# Antibody edits against the EIIA domain of a Bacillus subtilis sugar transporter

The binder covers a surface of loops, strands and short helical stretches, where a hydrophobic patch adjoins histidines, acidic side chains and a lysine. This surface belongs to the PTS EIIA type-1 domain of the beta-glucoside-specific EIIBCA component from Bacillus subtilis. All structures and binding outcomes here are computed predictions, and none comes from an experiment.

Target sequence: DGVFSAGVMGKGFAIEPEEGEVVSPVRGSVTTIFKTKHAIGITSDQGAEILIHIGLDTVKLEGQWFTAHIKEGDKVAPGDPLVSFDLEQIKAAGYDVITPVIVTN

Starting antibody Fv: VH: EVQLVQSGAEVKKPGSSVKVSCKASGGSLSKYASSWVRQAPGQGLEWMGGIFLTYGKANYAQKFQGRVTITADESTSTAYMELSSLRSEDTAVYYCAREITKKDGTADSWGQGTLVTVSS VL: NFMLTQPHSVSESPGKTVTISCTRSSGFFILFSIYWYQQRPGSAPTTVIYRSNKRPSGVPDRFSGSIDSSSNSASLTISGLKTEDEADYYCQSFDEQQLVDVFGGGTKLTVL

The predicted pose of the binder on its target:
Amino acid sequence: DGVFSAGVMGKGFAIEPEEGEVVSPVRGSVTTIFKTKHAIGITSDQGAEILIHIGLDTVKLEGQWFTAHIKEGDKVAPGDPLVSFDLEQIKAAGYDVITPVIVTN
Amino acid sequence: EVQLVQSGAEVKKPGSSVKVSCKASGGSLSKYASSWVRQAPGQGLEWMGGIFLTYGKANYAQKFQGRVTITADESTSTAYMELSSLRSEDTAVYYCAREITKKDGTADSWGQGTLVTVSS
Amino acid sequence: NFMLTQPHSVSESPGKTVTISCTRSSGFFILFSIYWYQQRPGSAPTTVIYRSNKRPSGVPDRFSGSIDSSSNSASLTISGLKTEDEADYYCQSFDEQQLVDVFGGGTKLTVL
């Protein structure tokens, strides 16, 4: 269900999704959507650069089972859908779906 | 459980090519990432290249770009690594390896290794 | 490009605990799986940790893996050390920019 605790690591947090959808954690604009759709960059209105990386090593899936709902330059608010993914197929292919959300600056 | 059996040791002259085979049993190569790793005498493991997914696209370490070709034949469950323009520095044990997947639950699978000796 | 740096060697007595580090020079470890391989002399490597902290079947639970995101490092910990654990240990991670796997330089574990 995407429940997470406050990031004790200082630079971000990770979630274990129960659903195959990632939403924006902040108000800002989309600065990067990877061509494989597994990772998204957002710059918040306050200037924080945030990377959301769906799963570990999932660039190796080459975009299979990912669908983007945004493009570079789009403005987003908390809760806006960013990317849908087929959680069960990704797990069946042997990939973790734990999703780091980190501040890169 | 997938077992990987590699072709036998080879002695090659500089400038020639070698093609090492890696036959899988107990699973299909097209469903698993396959990697090729070598180890020169007394040295560490060095990744050469691999096929990450069922798409069949191979990726290669920059050091080997243009000299290595990795292919797979699904009908025989066999992967191949061919290294051309051999030099003495290519003397090494060559391993094929398969990444563990959730579906297997599973032990890793490394081949037994193939010694390739390049000498004049 | 990044490098994975491991100590060249570590040693420890039977029954004790040893930790082997693997430090990533750039990028964030938390974004990628870390694998740990054991290689005894004359043998092919075997996987002792996959996906950062999971053990393949047959690997004793005294082997464990962890990541410390604040130091951008991964660790292999072997408790209850046995003489049979004497081997070379390699970490491996993925370079998303180059689409290649990267191995650490390896650590020789000596059990004295």
């Amino acid at each position: 269900d995407g429940v997470f605790s406050a990031g004790v690591m200082g630079k971000g947090f990770a979630i274990e999704p129960e659903e195959g959808e990632v939403v924006s954690p902040v108000r800002g604009s989309v600065t990067t959507i990877f061509k494989t759709k597994h990772a998204i960059g957002i710059t918040s209105d306050q200037g924080a650069e945030i990377l959301i990386h769906i799963g570990l090593d999932t660039v190796k899936l080459e975009g299979q089972w990912f669908t983007a709902h945004i493009k570079e330059g789009d403005k987003v608010a908390p809760g806006d859908p960013l990317v849908s993914f087929d959680l069960e197929q990704i797990k069946a292919a042997g990939y973790d779906v734990i999703t780091p959300v980190i501040v890169t600056n | 459980e997938v077992q990987l059996v590699q072709s036998g040791a080879e002695v090659k002259k500089p400038g020639s090519s070698v093609k090492v085979s890696c036959k899988a049993s107990g699973g299909s190569l097209s469903k698993y990432a396959s990697s090729w790793v070598r180890q020169a005498p007394g040295q560490g493991l060095e990744w050469m290249g691999g096929i990450f997914l069922t798409y069949g696209k191979a990726n290669y370490a920059q050091k080997f770009q243009g000299r290595v070709t990795i292919t797979a034949d699904e009908s025989t469950s066999t992967a191949y690594m061919e290294l051309s323009s051999l030099r003495s520095e290519d003397t090494a044990v060559y391993y094929c390896a398969r990444e563990i997947t959730k579906k297997d639950g599973t032990a890793d699978s490394w081949g037994q290794g193939t010694l390739v000796t390049v000498s004049s | 490009n990044f490098m994975l740096t491991q100590p060249h060697s570590v040693s420890e007595s039977p029954g004790k605990t040893v930790t082997i580090s693997c430090t990533r020079s750039s990028g964030f470890f938390i974004l990628f799986s870390i694998y740990w391989y054991q290689q005894r002399p004359g043998s092919a490597p075997t996987t002792v940790i996959y996906r950062s902290n999971k053990r393949p079947s047959g690997v004793p639970d005294r082997f464990s893996g962890s990541i410390d995101s604040s130091s951008n490092s991964a660790s292999l910990t072997i408790s209850g050390l046995k003489t049979e654990d004497e081997a070379d240990y390699y970490c491996q991670s993925f370079d998303e920019q180059q689409l290649v796997d990267v191995f650490g330089g390896g650590t020789k574990l000596t059990v004295l």

Numbering runs sequentially along each chain and follows no antibody convention. Each candidate is built on and compared with the template, the best design so far.

## Light-chain loops and the target's D57 region

Candidate 1 combines heavy-chain Y55→F with light-chain S33→N and F94→L, and ranks higher. In CDR-L1, N33 keeps serine's hydrogen bonds to target D57 and adds packing, while neighbouring L31 gains a backbone-to-backbone bond to that aspartate. Light-chain L94 trades target V59 for D57 and stays against K60. Heavy-chain position 55 has no lasting contact either way. A closer fit around D57 may explain the gain, and all three edits carry forward.

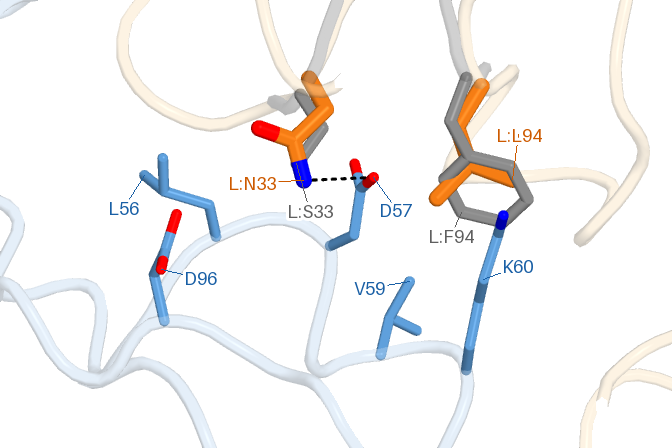
Light-chain S33→N and F94→L near target D57, V59 and K60, with old side chains gray, new ones orange and target residues blue. Here and below, any dashes link polar atoms that lie close in one sampled model; the description keeps to bonds found in a majority of the models.

Candidate 2, light-chain F32→Y, ranks about level. Either ring only grazes target L56 and D57, so the hydroxyl seems to add little, although the pose shifts. The template stays.

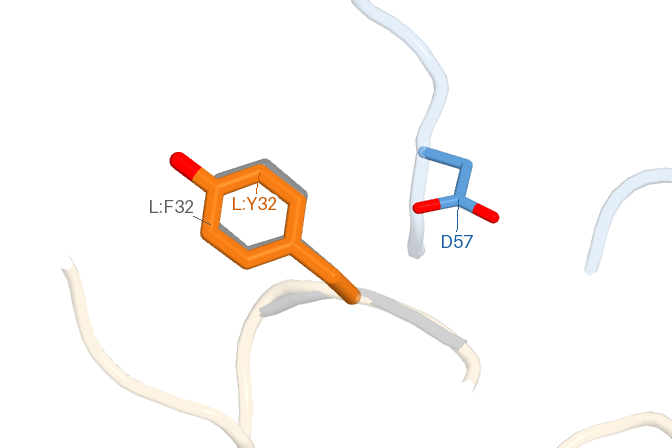
Light-chain F32→Y beside target D57.

Candidate 3 makes heavy-chain K57→H and light-chain L31→S, F32→K and N33→I, and is predicted to be very harmful. The binder can no longer be placed reliably. In the template, heavy-chain K57 pairs with target E62, light-chain L31 rests on target H53 and P100, and light-chain N33 bonds to target D57. Losing these side chains together may remove too much support.

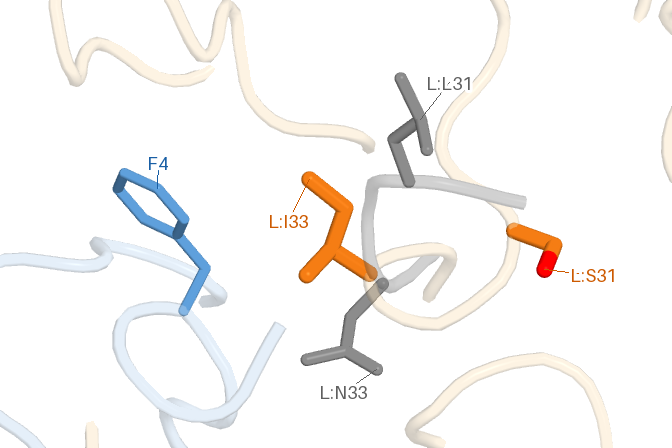
Light-chain L31→S and N33→I with target F4, the old binder overlaid on the new pose.

Candidate 4, heavy-chain F52→D with light-chain I30→W, N33→Y and L99→W, ranks lower. Each new light-chain aromatic reaches more of the target. In CDR-H2, however, a ring lying against target K60 becomes a carboxylate near target E62, and the pose shifts. Lost packing and repulsion could outweigh the added contacts, though the tryptophans may also fit poorly.

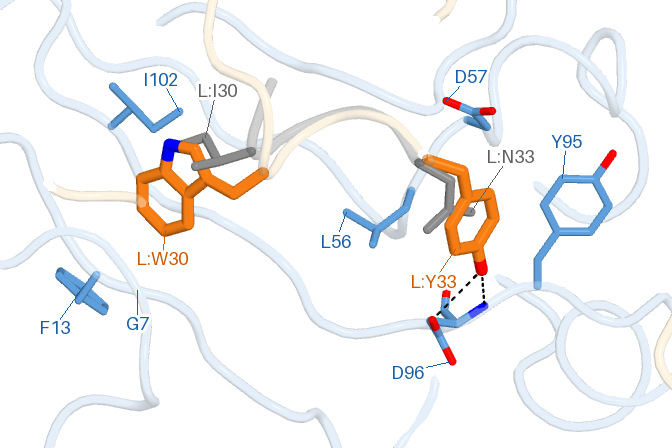
Light-chain I30→W and N33→Y among target F13, L56, D57, D96 and I102.

Candidate 5 takes light-chain N33→Y alone and is predicted to be helpful. Tyrosine gives up one hydrogen bond to target D57 but keeps the backbone bond. Its ring lies against target L56, D57 and D96, and it hydrogen-bonds to both the backbone and side chain of D96. Its length apparently lets it span two target loops. This becomes the template.

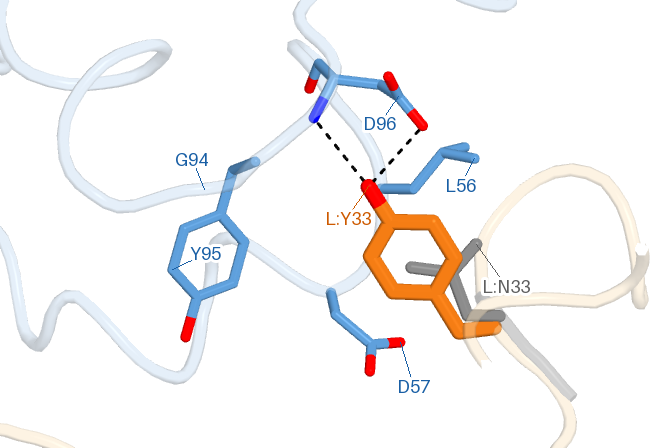
Light-chain N33→Y with target L56, D57 and D96.

Candidate 6 makes light-chain F32→Y on this template and is predicted to be harmless, with no real gain. The ring still only skims target L56 and D57, now also H53. New framework contacts with target F4 and A6 bring no evident benefit, and F32 is retained.

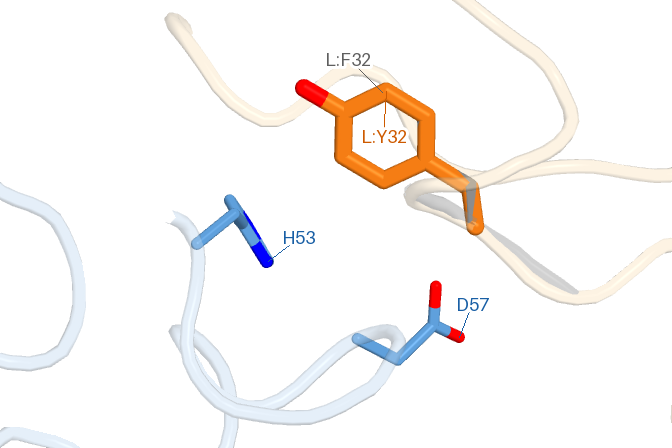
Light-chain F32→Y near target H53 and D57.

## Heavy-chain loops and CDR-L1

Candidate 7, heavy-chain F52→R and K102→E, ranks lower. R52 hydrogen-bonds to target Y95 but sets a positive charge beside target K60. In CDR-H3, E102 replaces a salt bridge to target D96 with an encounter between acids, and loses packing against target G94. The pose shifts, and either charge mismatch could be responsible.

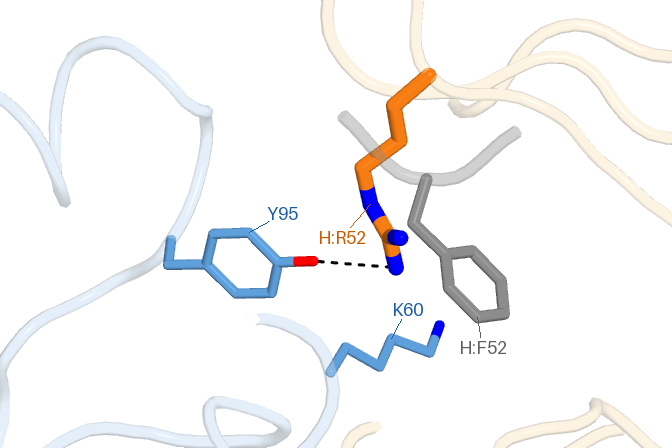
Heavy-chain F52→R with target K60 and Y95, the old binder overlaid on the new pose.

Candidate 8 joins heavy-chain T54→K and T106→L to light-chain F32→Y and Y33→D, and ranks far lower. Light-chain D33 loses tyrosine's bonds to target D96 and sits near the equally negative D57. In the shifted pose, heavy-chain K54 reaches target E62 and Q64, but light-chain L31 loses its backbone bond. The other edited residues make little or no contact.

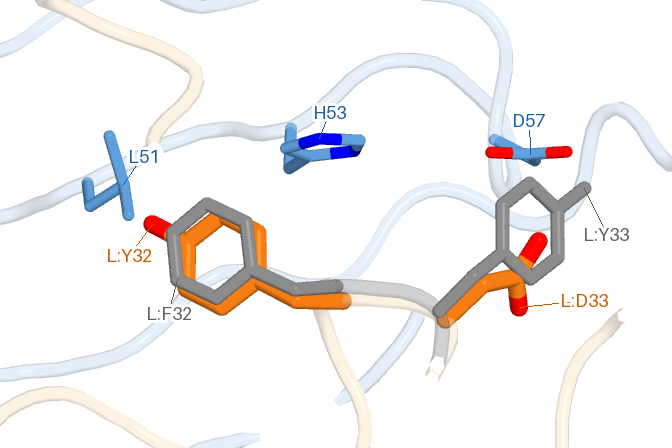
Light-chain Y33→D and F32→Y with target L51, H53 and D57, the old binder overlaid on the new pose.

Candidate 9, heavy-chain T54→K with light-chain F32→Y and Y33→D, also ranks far lower, so the drop does not require the edit at heavy-chain 106. The pose moves and light-chain Y32 settles against target L56, while light-chain D33 holds no stable contact. The missing link between target D57 and D96 is a likely cause.

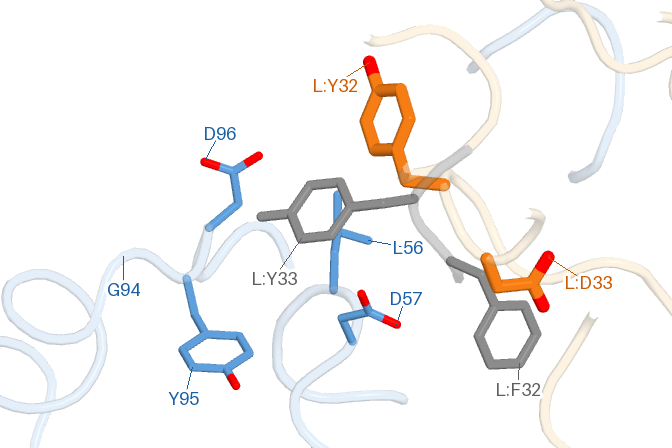
Light-chain Y33→D and F32→Y near target L56, D57 and D96.

Candidate 10 carries heavy-chain K103→W and light-chain F28→I, I30→F and Y33→S, and is predicted to be strongly harmful. Light-chain S33 only brushes target D57. As the pose shifts, light-chain F30 meets target L51 and H53 in place of I102, and light-chain L31 loses target H53, P100 and its bond to D57. Shrinking position 33 and reshaping its hydrophobic neighbours may together unseat CDR-L1.

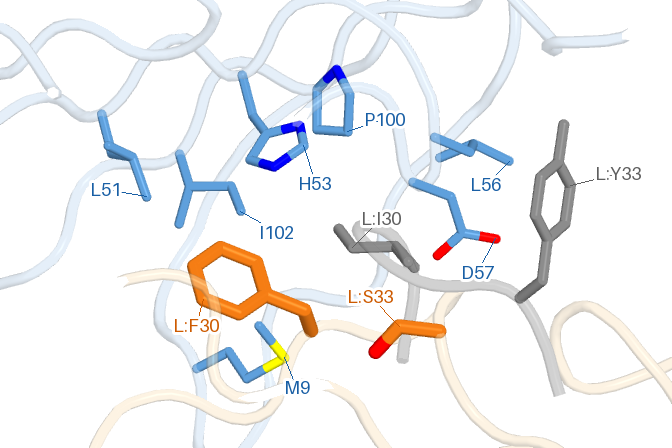
Light-chain Y33→S and I30→F with target L51, H53, D57 and I102.

Candidate 11, heavy-chain F52→Y with light-chain L31→W and R51→W, ranks far lower. The binder adopts a different pose. Light-chain W31 lies against target V3, F4, V8 and L56, away from leucine's site on H53, P100 and I102. Light-chain W51 exchanges arginine's bond to the target G94 backbone for contacts with L56 and D57. The tryptophans may be too bulky for the original arrangement.

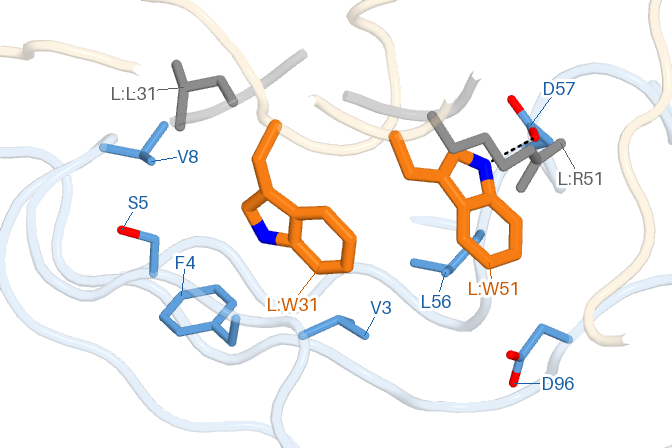
Light-chain L31→W and R51→W with target F4, V8, L56 and D57, the old binder overlaid on the new pose.

## The rim around target E62

Candidate 12, heavy-chain N59→E, is predicted to be harmful. A neutral CDR-H2 amide at the fringe of target E62 becomes a negative charge close to it. Repulsion is the simplest reading, and packing also changes elsewhere, with heavy-chain L53 leaving target L61.

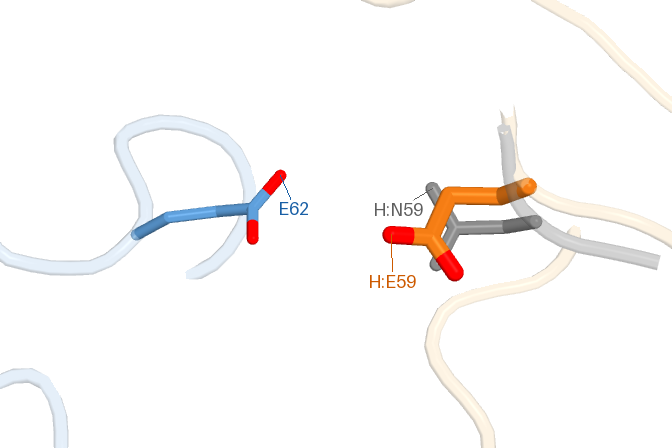
Heavy-chain N59→E beside target E62.

Candidate 13 brings heavy-chain T54→K, K57→A and T106→L together with light-chain L99→K, and ranks higher. In CDR-L3, K99 keeps leucine's contact with target V59, gives up K60 and forms a salt bridge with E62. Lysine plausibly suits this spot because it offers a hydrocarbon stem and a positive tip. The edited heavy-chain residues hardly meet the target, but no edit is isolated. All four enter the template.

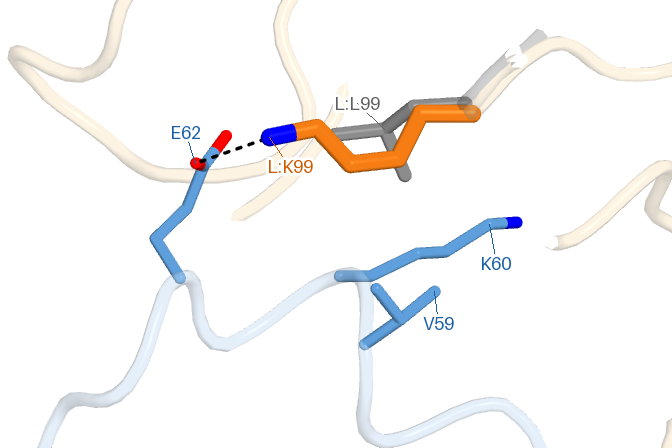
Light-chain L99→K with target V59, K60 and E62.

## Between target D57 and D96

Candidate 14, heavy-chain F52→R with light-chain F28→Y, F32→Y and Y33→N, ranks far lower. Light-chain N33 bonds to target D57 but falls short of D96, and heavy-chain R52 again brings like charge to target K60. With the pose displaced, light-chain position 28 moves from target M9 to I102, and light-chain E96 loses its bond to target H53. Several costs probably add up.

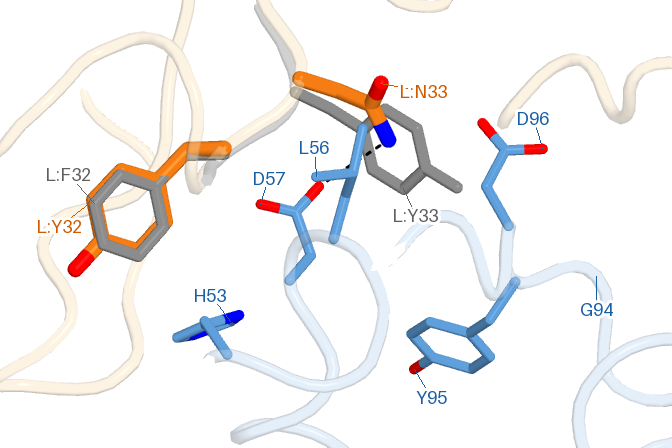
Light-chain Y33→N and F32→Y near target H53, L56, D57 and D96.

Candidate 15 makes heavy-chain A58→T and light-chain Y33→N and K99→I, and ranks lower. Both light-chain replacements keep some local packing, but the bonds to target D96 and the salt bridge to target E62 disappear. Heavy-chain T58 has no lasting contact, which points toward those polar losses.

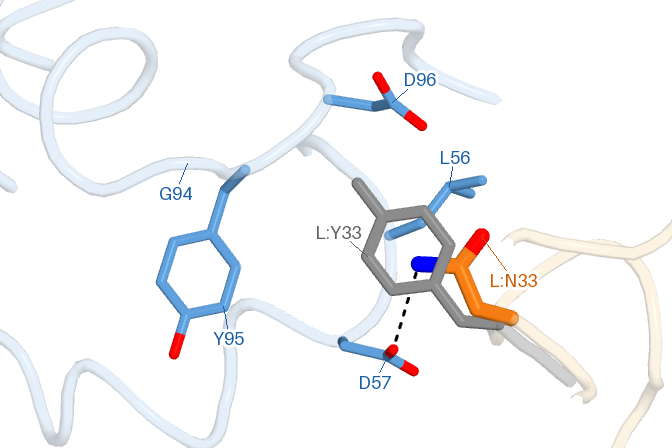
Light-chain Y33→N with target L56, D57 and D96.

Candidate 16 is light-chain Y33→D alone, and is predicted to be very harmful. Tyrosine's packing and hydrogen bonds give way to a carboxylate near target D57, and light-chain L31 loses its backbone bond there. Heavy-chain K102 gains a salt bridge to D57, evidently without compensating. This one edit suffices for a large drop, probably through lost contacts and repulsion together.

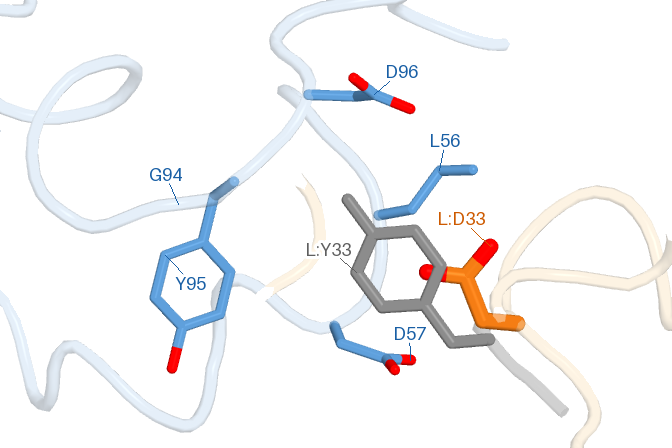
Light-chain Y33→D with target L56, D57 and D96.

Candidate 17 pairs heavy-chain L29→F with light-chain Y33→D and ranks far lower. Heavy-chain position 29, in CDR-H1, makes no stable contact in either form. Light-chain D33 keeps a backbone bond to target D57 but lies near the charges of both D57 and D96, again suggesting that an acid is poorly suited here.

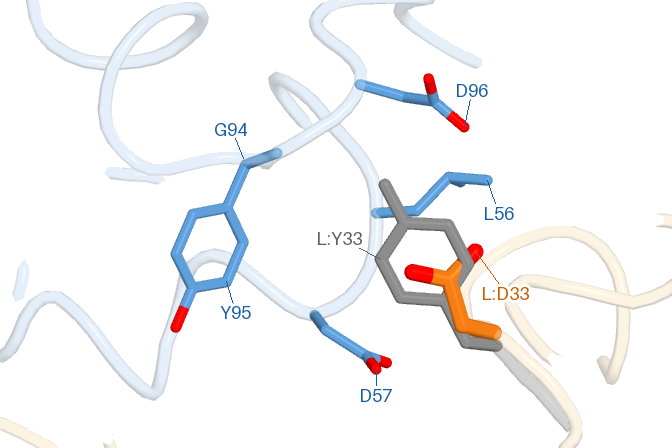
Light-chain Y33→D beside target D57, Y95 and D96.

## CDR-H3 and CDR-L3 around target K60

Candidate 18, heavy-chain T101→K with light-chain P56→L, ranks slightly higher. Where threonine has no lasting contact, heavy-chain K101 lies along target G94 and Y95 and hydrogen-bonds to Y95. Its nearness to the positive target K60 may limit the benefit. Light-chain L56 stays off the interface, though an indirect effect is possible. Both edits are kept.

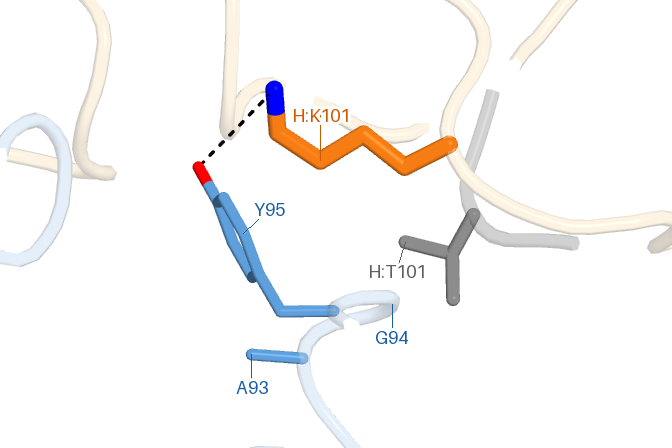
Heavy-chain T101→K with target A93, G94 and Y95, the old binder overlaid on the new pose.

Candidate 19 combines heavy-chain F52→Q and K101→L with light-chain E96→Q and K99→L, and is predicted to be strongly harmful. Heavy-chain Q52 and L101 still meet target K60 and Y95, respectively. Light-chain Q96 keeps the hydrogen bonds to target H38 and H53 but lacks glutamate's charge, and light-chain L99 cannot form the salt bridge to target E62. Lost charge pairing may matter, although the contacts do not fully explain so large a fall.

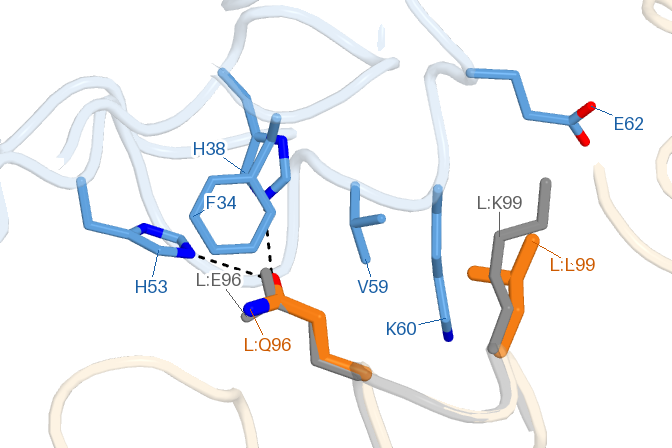
Light-chain E96→Q and K99→L with target H38, H53, V59 and E62.

## The whole interface

Candidate 18 is the overall best. It ranks far higher than the start, and its interface is predicted with confidence. It carries heavy-chain T54→K, Y55→F, K57→A, T101→K and T106→L, and light-chain S33→Y, P56→L, F94→L and L99→K.

Final sequence: VH: EVQLVQSGAEVKKPGSSVKVSCKASGGSLSKYASSWVRQAPGQGLEWMGGIFLKFGAANYAQKFQGRVTITADESTSTAYMELSSLRSEDTAVYYCAREIKKKDGLADSWGQGTLVTVSS VL: NFMLTQPHSVSESPGKTVTISCTRSSGFFILFYIYWYQQRPGSAPTTVIYRSNKRLSGVPDRFSGSIDSSSNSASLTISGLKTEDEADYYCQSLDEQQKVDVFGGGTKLTVL

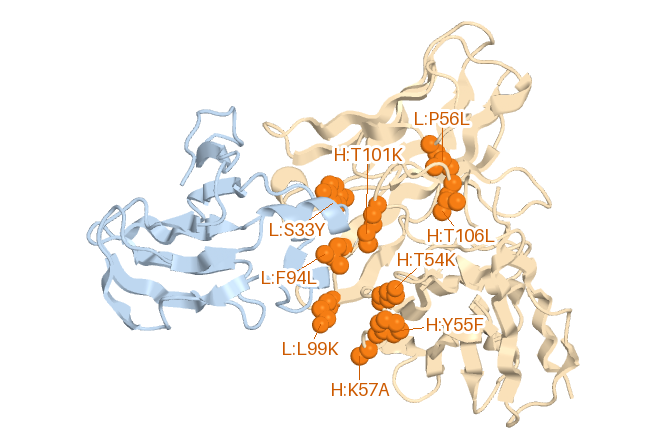
The final complex, with the target pale blue, the binder pale orange and side chains that differ from the start as orange spheres.

The predictions most clearly favor tyrosine at light-chain 33, where it spans target L56, D57 and D96. Beside it, they favor keeping the hydrophobic light-chain F28, I30 and L31 over the target patch of M9, H53, P100 and I102, with the L31 backbone bonded to D57. Grouped edits give more tentative support to leucine at light-chain 94, lysine at light-chain 99 facing target E62, and lysine at heavy-chain 101 along target Y95.

The best model also preserves several starting contacts, none tested alone. Heavy-chain F52 rests against target K60, which forms salt bridges with heavy-chain E99 and light-chain D101. Light-chain E96 bonds to target H38 and H53, and light-chain R51 to the target G94 backbone.

The predictions disfavor acids at light-chain 33 and heavy-chain 59, both of which face target carboxylates. Combined edits also argue against shorter side chains at light-chain 33, a charge of either sign at heavy-chain 52, an acid at heavy-chain 102, and bulky aromatics at light-chain 30, 31 or 51.